The target is proteasome assembly chaperone 3 from Auxenochlorella protothecoides.

Target sequence: MGDGPESFPVRSRSLKISIQSEPADVFVSRYTDRVLVVISQLASFGTVLSTQREQVLGRGSTFKVDTLLGDRANPMPELCARQLAQSAADAGCDLPLLICLGLRPSAATLAGMRELLDAVAQHNIW

Starting binder: DDDQRKRVKKAFKKAKKWAKKNGNEPAQTFIKILRRIFERVYGEDDDDDDYYGEFDDPDDLKKFNKILLLLLLLFAEGPSFSEAEKLVEQ

Here is the predicted structure of the unmutated complex.
Amino acid sequence: MGDGPESFPVRSRSLKISIQSEPADVFVSRYTDRVLVVISQLASFGTVLSTQREQVLGRGSTFKVDTLLGDRANPMPELCARQLAQSAADAGCDLPLLICLGLRPSAATLAGMRELLDAVAQHNIW
Amino acid sequence: DDDQRKRVKKAFKKAKKWAKKNGNEPAQTFIKILRRIFERVYGEDDDDDDYYGEFDDPDDLKKFNKILLLLLLLFAEGPSFSEAEKLVEQ
Repeated sequence: MGDGPESFPVRSRSLKISIQSEPADVFVSRYTDRVLVVISQLASFGTVLSTQREQVLGRGSTFKVDTLLGDRANPMPELCARQLAQSAADAGCDLPLLICLGLRPSAATLAGMRELLDAVAQHNIW
Repeated sequence: DDDQRKRVKKAFKKAKKWAKKNGNEPAQTFIKILRRIFERVYGEDDDDDDYYGEFDDPDDLKKFNKILLLLLLLFAEGPSFSEAEKLVEQ
């Protein structure tokens, strides 16, 4: 018996949701120190973002969002990442996130983002 | 450079194997998307510029290599980001 999979738990989930009437694949993989979240509607690479909780004096905690790769001129991916981080925290997940958002342009809207966040909360992917 | 490029190619192979072994179709699809992006950055694929490849930061290629390697090692090497990040630093 070789050194097979480690006994360390890696929790992964995948599901298919609909955003603006288009299918989206969701993949979540939990590691000991971070959660990987992939949301893709096409075979296209979107924006890669990192979130981390930080303390802001007088405001409690908030989320620092860094765009690691992708179009920084578009504010929608950063807003989405911040909301995903808040949704994870509301569900009890305080780990930093690494998020890959590959949304179609039609879904990269406030309406699309709300649908995504609703689906994430409904399925409790955290 | 060329060393990072080779490491990324090896990591693609491992990530694909891991996702297949675990029966994770969305992860397999995501790995294919990462490969296409890799090939656009280093190859001559300009068929679909609307969804890929506008880096607005001159250092984005370096960031691209590190992030891509990190993502692929997370699928291939084990359960922690710290472990994968250490491998990226090599």

All structures and binding effects here are computed predictions, still to be checked by experiment.

The first trial makes the binder replacement F64->W, and computed binding goes down sharply. In the parent, meaning the best design so far, F64 sits in helix 4 against target L69. With tryptophan there is no reliable pose, perhaps because the larger ring does not fit.

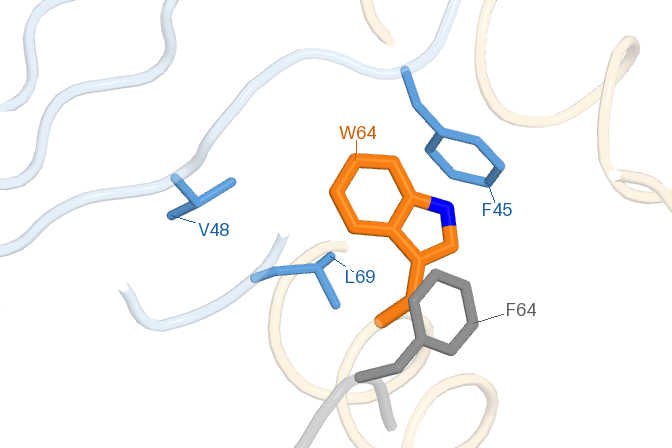
F64->W near target F45, V48 and L69, with the old side chain gray, the new one orange and target residues blue. In every panel, a dashed line is a polar contact in that particular model; a bond that most other predictions lack is treated as absent in the text.

L70->G, in the same helix, ranks far lower. L70 only grazes target L98, yet the variant cannot be placed with confidence. Glycine's flexibility may weaken the helix itself.

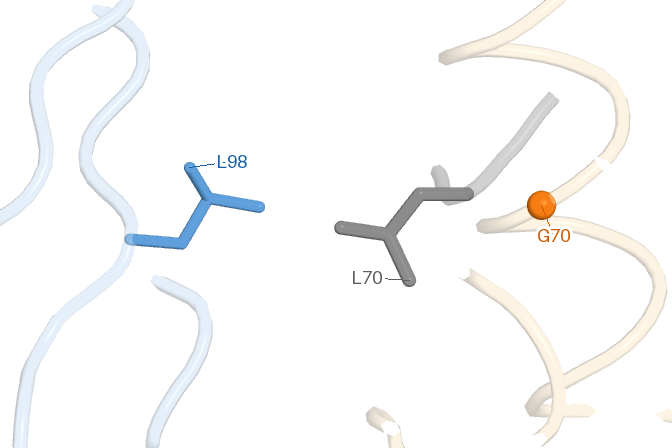
L70->G beside target L98.

With Y52->S/P79->M, computed binding goes down. Serine loses helix 3's faint touch on target S44, while loop position 79 trades a backbone hydrogen bond with target T32 for a brush against Y31. The binder also shifts, and neither replacement can be blamed alone.

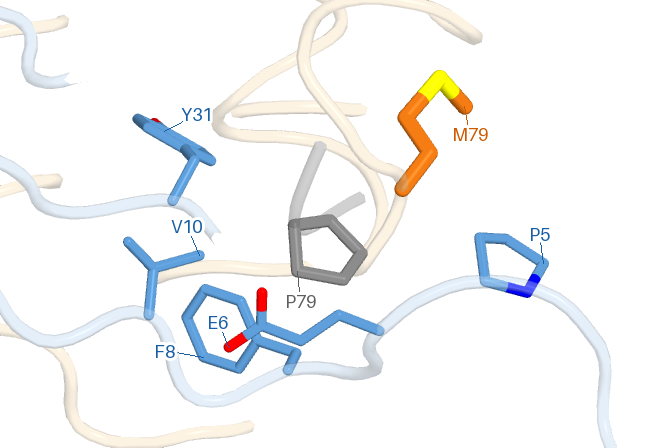
P79->M with target F8, V10 and Y31.

N24->Q/S80->N, both in loops, ranks about level. Residue 24 leaves target F27 for S7 and F8, hydrogen bonding to the F8 backbone, while residue 80 stays peripheral. The pose moves, and gains and losses seem to cancel. A tie leaves the parent in place.

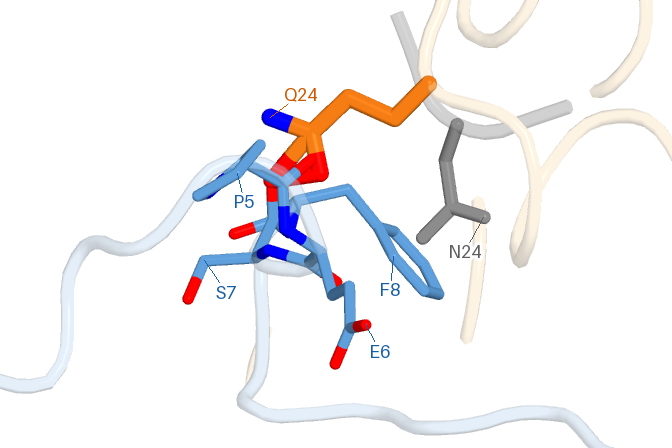
N24->Q near target S7 and F8, with the old binder overlaid on the new pose.

F81->D sends computed binding far down. From helix 5, F81 rests against target Y31, R34 and L98, and its backbone hydrogen bonds to D33. Aspartate yields no dependable pose, plausibly because a small charged group suits this largely nonpolar patch poorly.

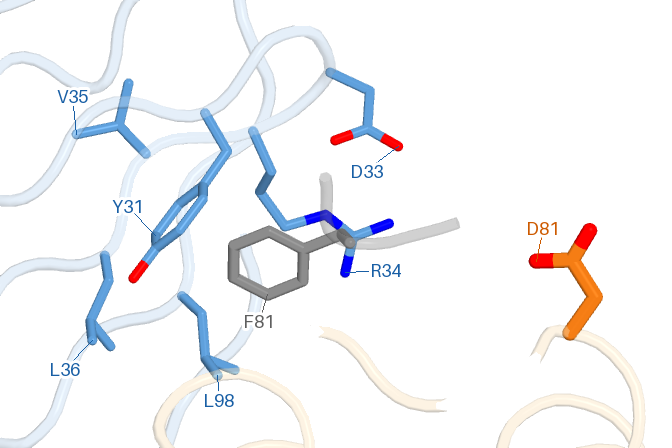
F81->D overlaid on the parent's pose, among target Y31, D33, R34 and L98.

K63->I in helix 4 leaves computed binding about the same. It removes a positive charge near target R72 and adds a nonpolar contact with L69. That sounds helpful, but losses elsewhere, including binder F30 against target C100, may offset it.

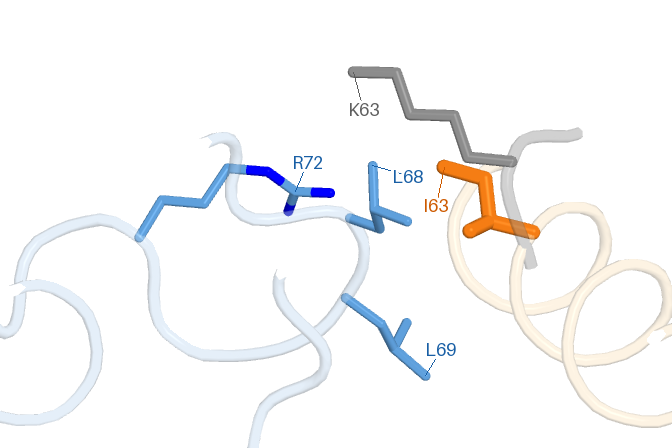
K63->I with target L68, L69 and R72.

F81->L ranks lower, with no trustworthy pose. Leucine keeps the position hydrophobic, so the patch around target Y31, R34 and L98 appears to need more than that, perhaps the size and flat face of a ring.

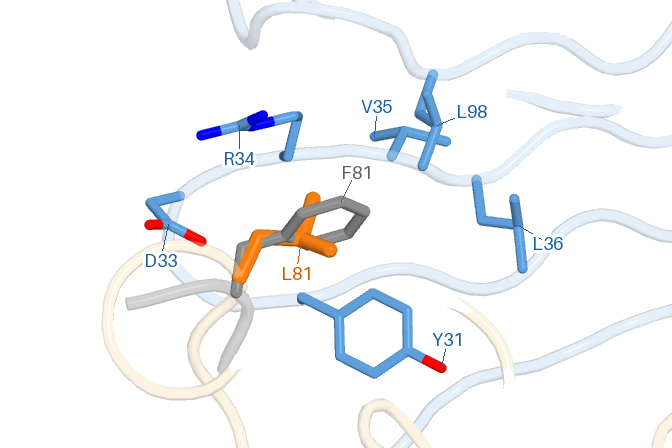
F81->L among target Y31, R34, L36 and L98.

After I33->V in helix 2, the ranking holds steady. The shorter side chain gives up isoleucine's contacts with target A43 and S44, which suggests they contribute little.

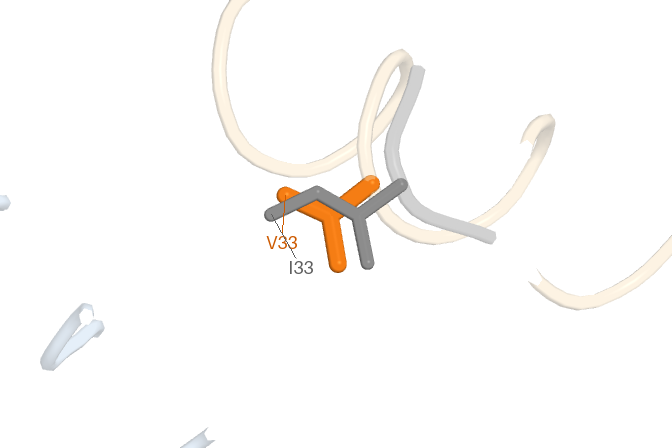
I33->V with the old binder overlaid on the new pose and no target residue near enough to draw.

F30->I, also in helix 2, ties with the parent. Isoleucine keeps the contact with target V38 and exchanges C100 for F27, so a branched hydrophobic side chain seems able to stand in for this ring.

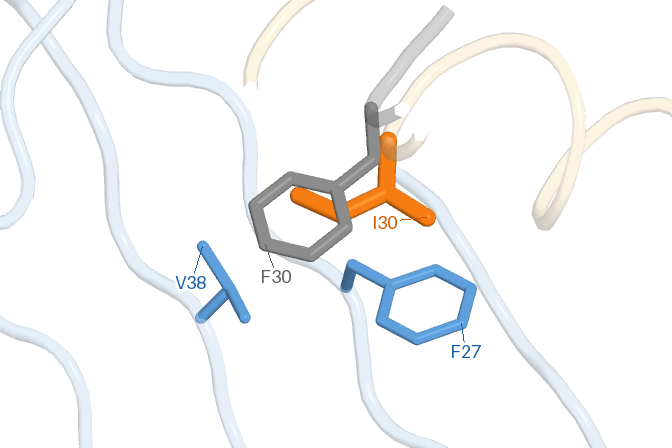
F30->I beside target F27 and V38, with the old binder overlaid on the new pose.

Computed binding drops with P26->Y/L34->I. In the parent's helix 2, P26 lies against target S14 and F27, and L34 against F45. The variant's placement is too uncertain to show whether the bulkier tyrosine or the differently branched isoleucine is responsible.

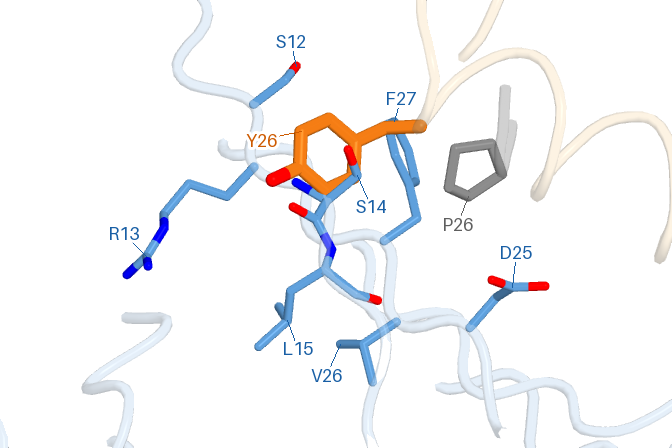
P26->Y overlaid on the parent's pose, near target S12, R13, S14 and F27.

P26->N/Y52->W ranks lower. Asparagine stays against target S14 and adds hydrogen bonds to S12, while tryptophan only skims S44 and G46. Binder N24 and A27 lose touch with target F27. The new hydrogen bonds may not repay such losses, though the replacements cannot be judged separately.

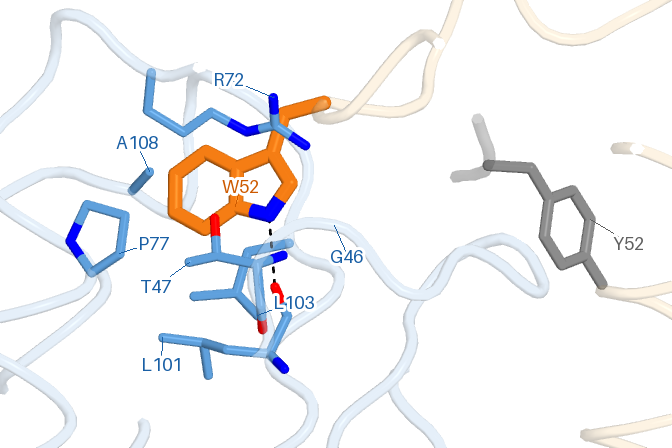
Y52->W near target G46, T47 and R72, with the old binder overlaid on the new pose.

With I33->L, computed binding goes up, and this design becomes the parent. Leucine keeps target A43 but lets go of S44. Along the helix, binder P26 gains target S12 and R13, and F30 moves from target C100 to F27, which binder N24 and A27 release. Since valine is neutral here, the benefit may come from how leucine settles helix 2 more than from its own contact.

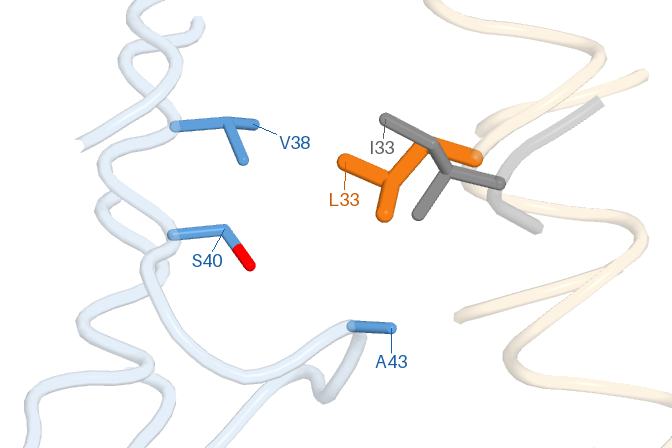
I33->L near target V38, S40 and A43, with the old binder overlaid on the new pose.

F75->V in helix 4 ranks higher and is carried forward. Phenylalanine leans on target F27, whereas valine hardly reaches Y31, and binder P26 loses target S14. The contacts do not explain the gain, although relief of crowding is possible.

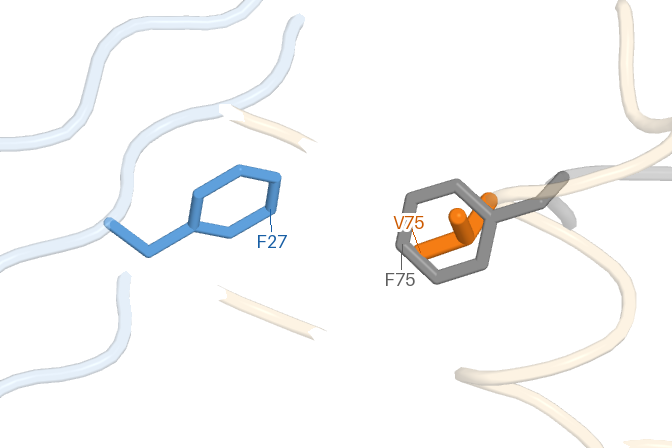
F75->V beside target F27.

D3->K makes no real difference to computed binding. Neither side chain at this helix 1 position holds a lasting contact with the target, which probably explains why reversing the charge matters so little.

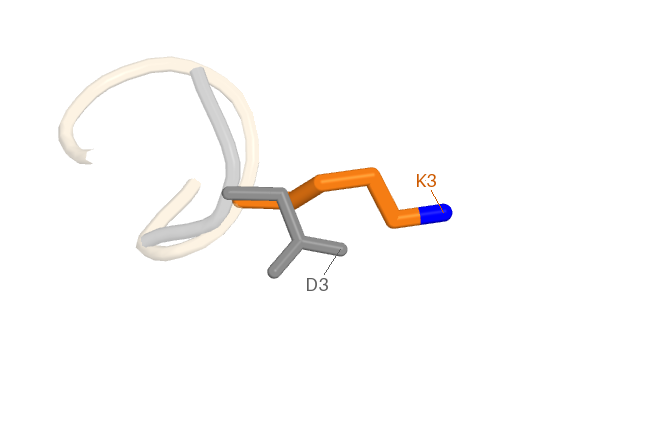
D3->K, with no target residue near enough to draw.

L71->W ranks far below the parent. L71 in helix 4 nestles against target L36 and F45, and no convincing pose emerges with tryptophan. Its rigid double ring is probably too bulky for that space.

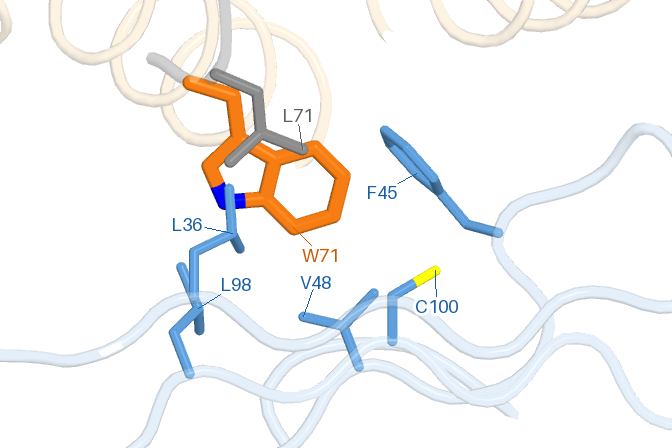
L71->W among target L36, F45, V48, L98 and C100.

F55->Y/L71->M raises computed binding, and both replacements join the parent. Loop residue 55 still meets target L69, and residue 71 still meets L36 and F45. Slim, flexible methionine may adapt where tryptophan cannot, but the gain could equally come from the tyrosine.

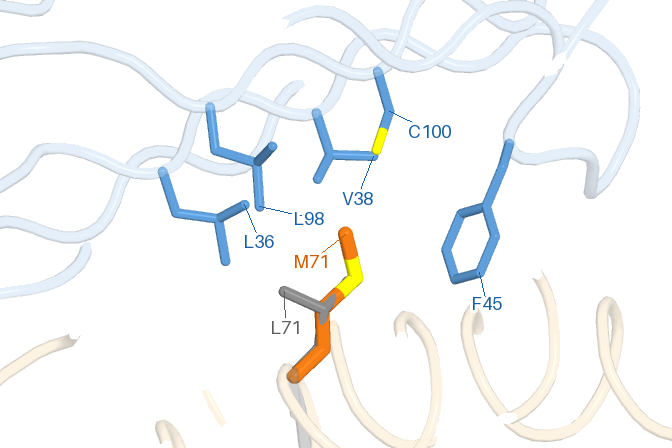
L71->M among target L36, V38, F45, L98 and C100.

Computed binding falls steeply with I37->N/D56->W. In helix 2, I37 covers target A43, S44 and F45; asparagine stays there and hydrogen bonds to the backbone. Loop residue 56, previously free of the target, now meets target L69, while binder Y55 moves from L69 to D71. Burying a polar amide or displacing Y55 could each be costly.

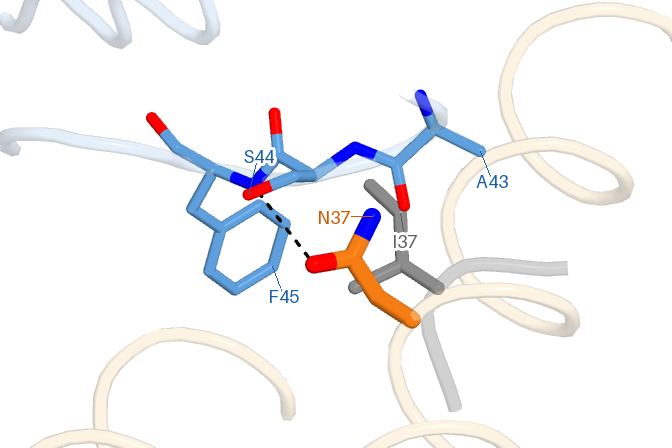
I37->N against target A43, S44 and F45.

R40->N in helix 2 ranks alongside the parent and is not kept. Both side chains hydrogen bond to the backbone of target A43, so arginine's charge and length look dispensable.

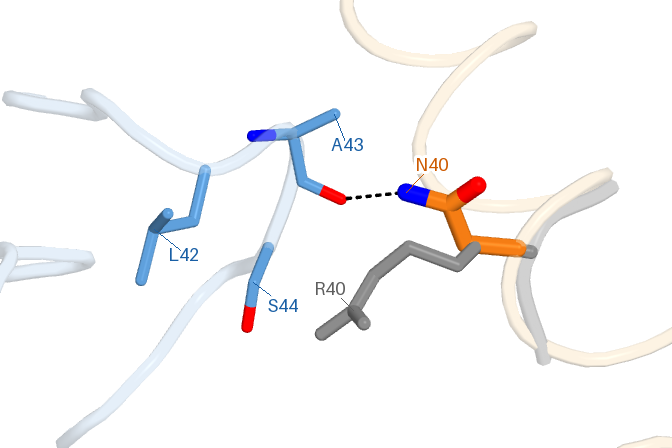
R40->N with target L42, A43 and S44.

The best design carries I33->L/F55->Y/L71->M/F75->V. It ranks far higher than the start, and its interface is predicted with confidence.

Final binder: DDDQRKRVKKAFKKAKKWAKKNGNEPAQTFIKLLRRIFERVYGEDDDDDDYYGEYDDPDDLKKFNKILLLMLLLVAEGPSFSEAEKLVEQ

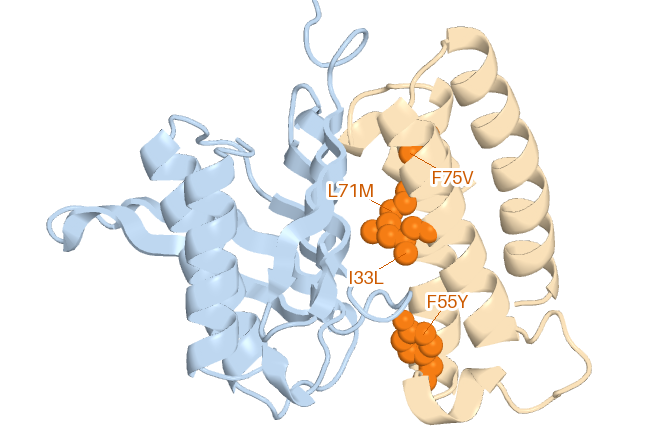
The final complex, with the target pale blue, the binder pale orange and side chains that differ from the start as orange spheres.

For this target, the predictions favor a hydrophobic face with carefully sized side chains. Binder L34 and I37 in helix 2 and F64, I67, L68 and M71 in helix 4 gather around target F45. Binder position 30, where phenylalanine and isoleucine perform alike, covers target F27 and V38, while an aromatic residue at 55 meets target L69. Binder F81 looks especially important against target Y31, R34, L36 and L98, since even leucine falls short there.

Polar contacts complete the modelled interface: binder S82 hydrogen bonds to target D33, E85 forms a salt bridge with target R34, and either arginine or asparagine at 40 reaches the backbone of target A43.

The computed gains come from reshaping largely nonpolar binder positions, with leucine at 33, valine at 75, and tyrosine at 55 together with methionine at 71. The predictions argue against tryptophan at 64 or 71, glycine at 70 and aspartate at 81. Less directly, since the evidence comes from paired replacements, they favor keeping P26 and I37 over trading them for extra hydrogen bonds.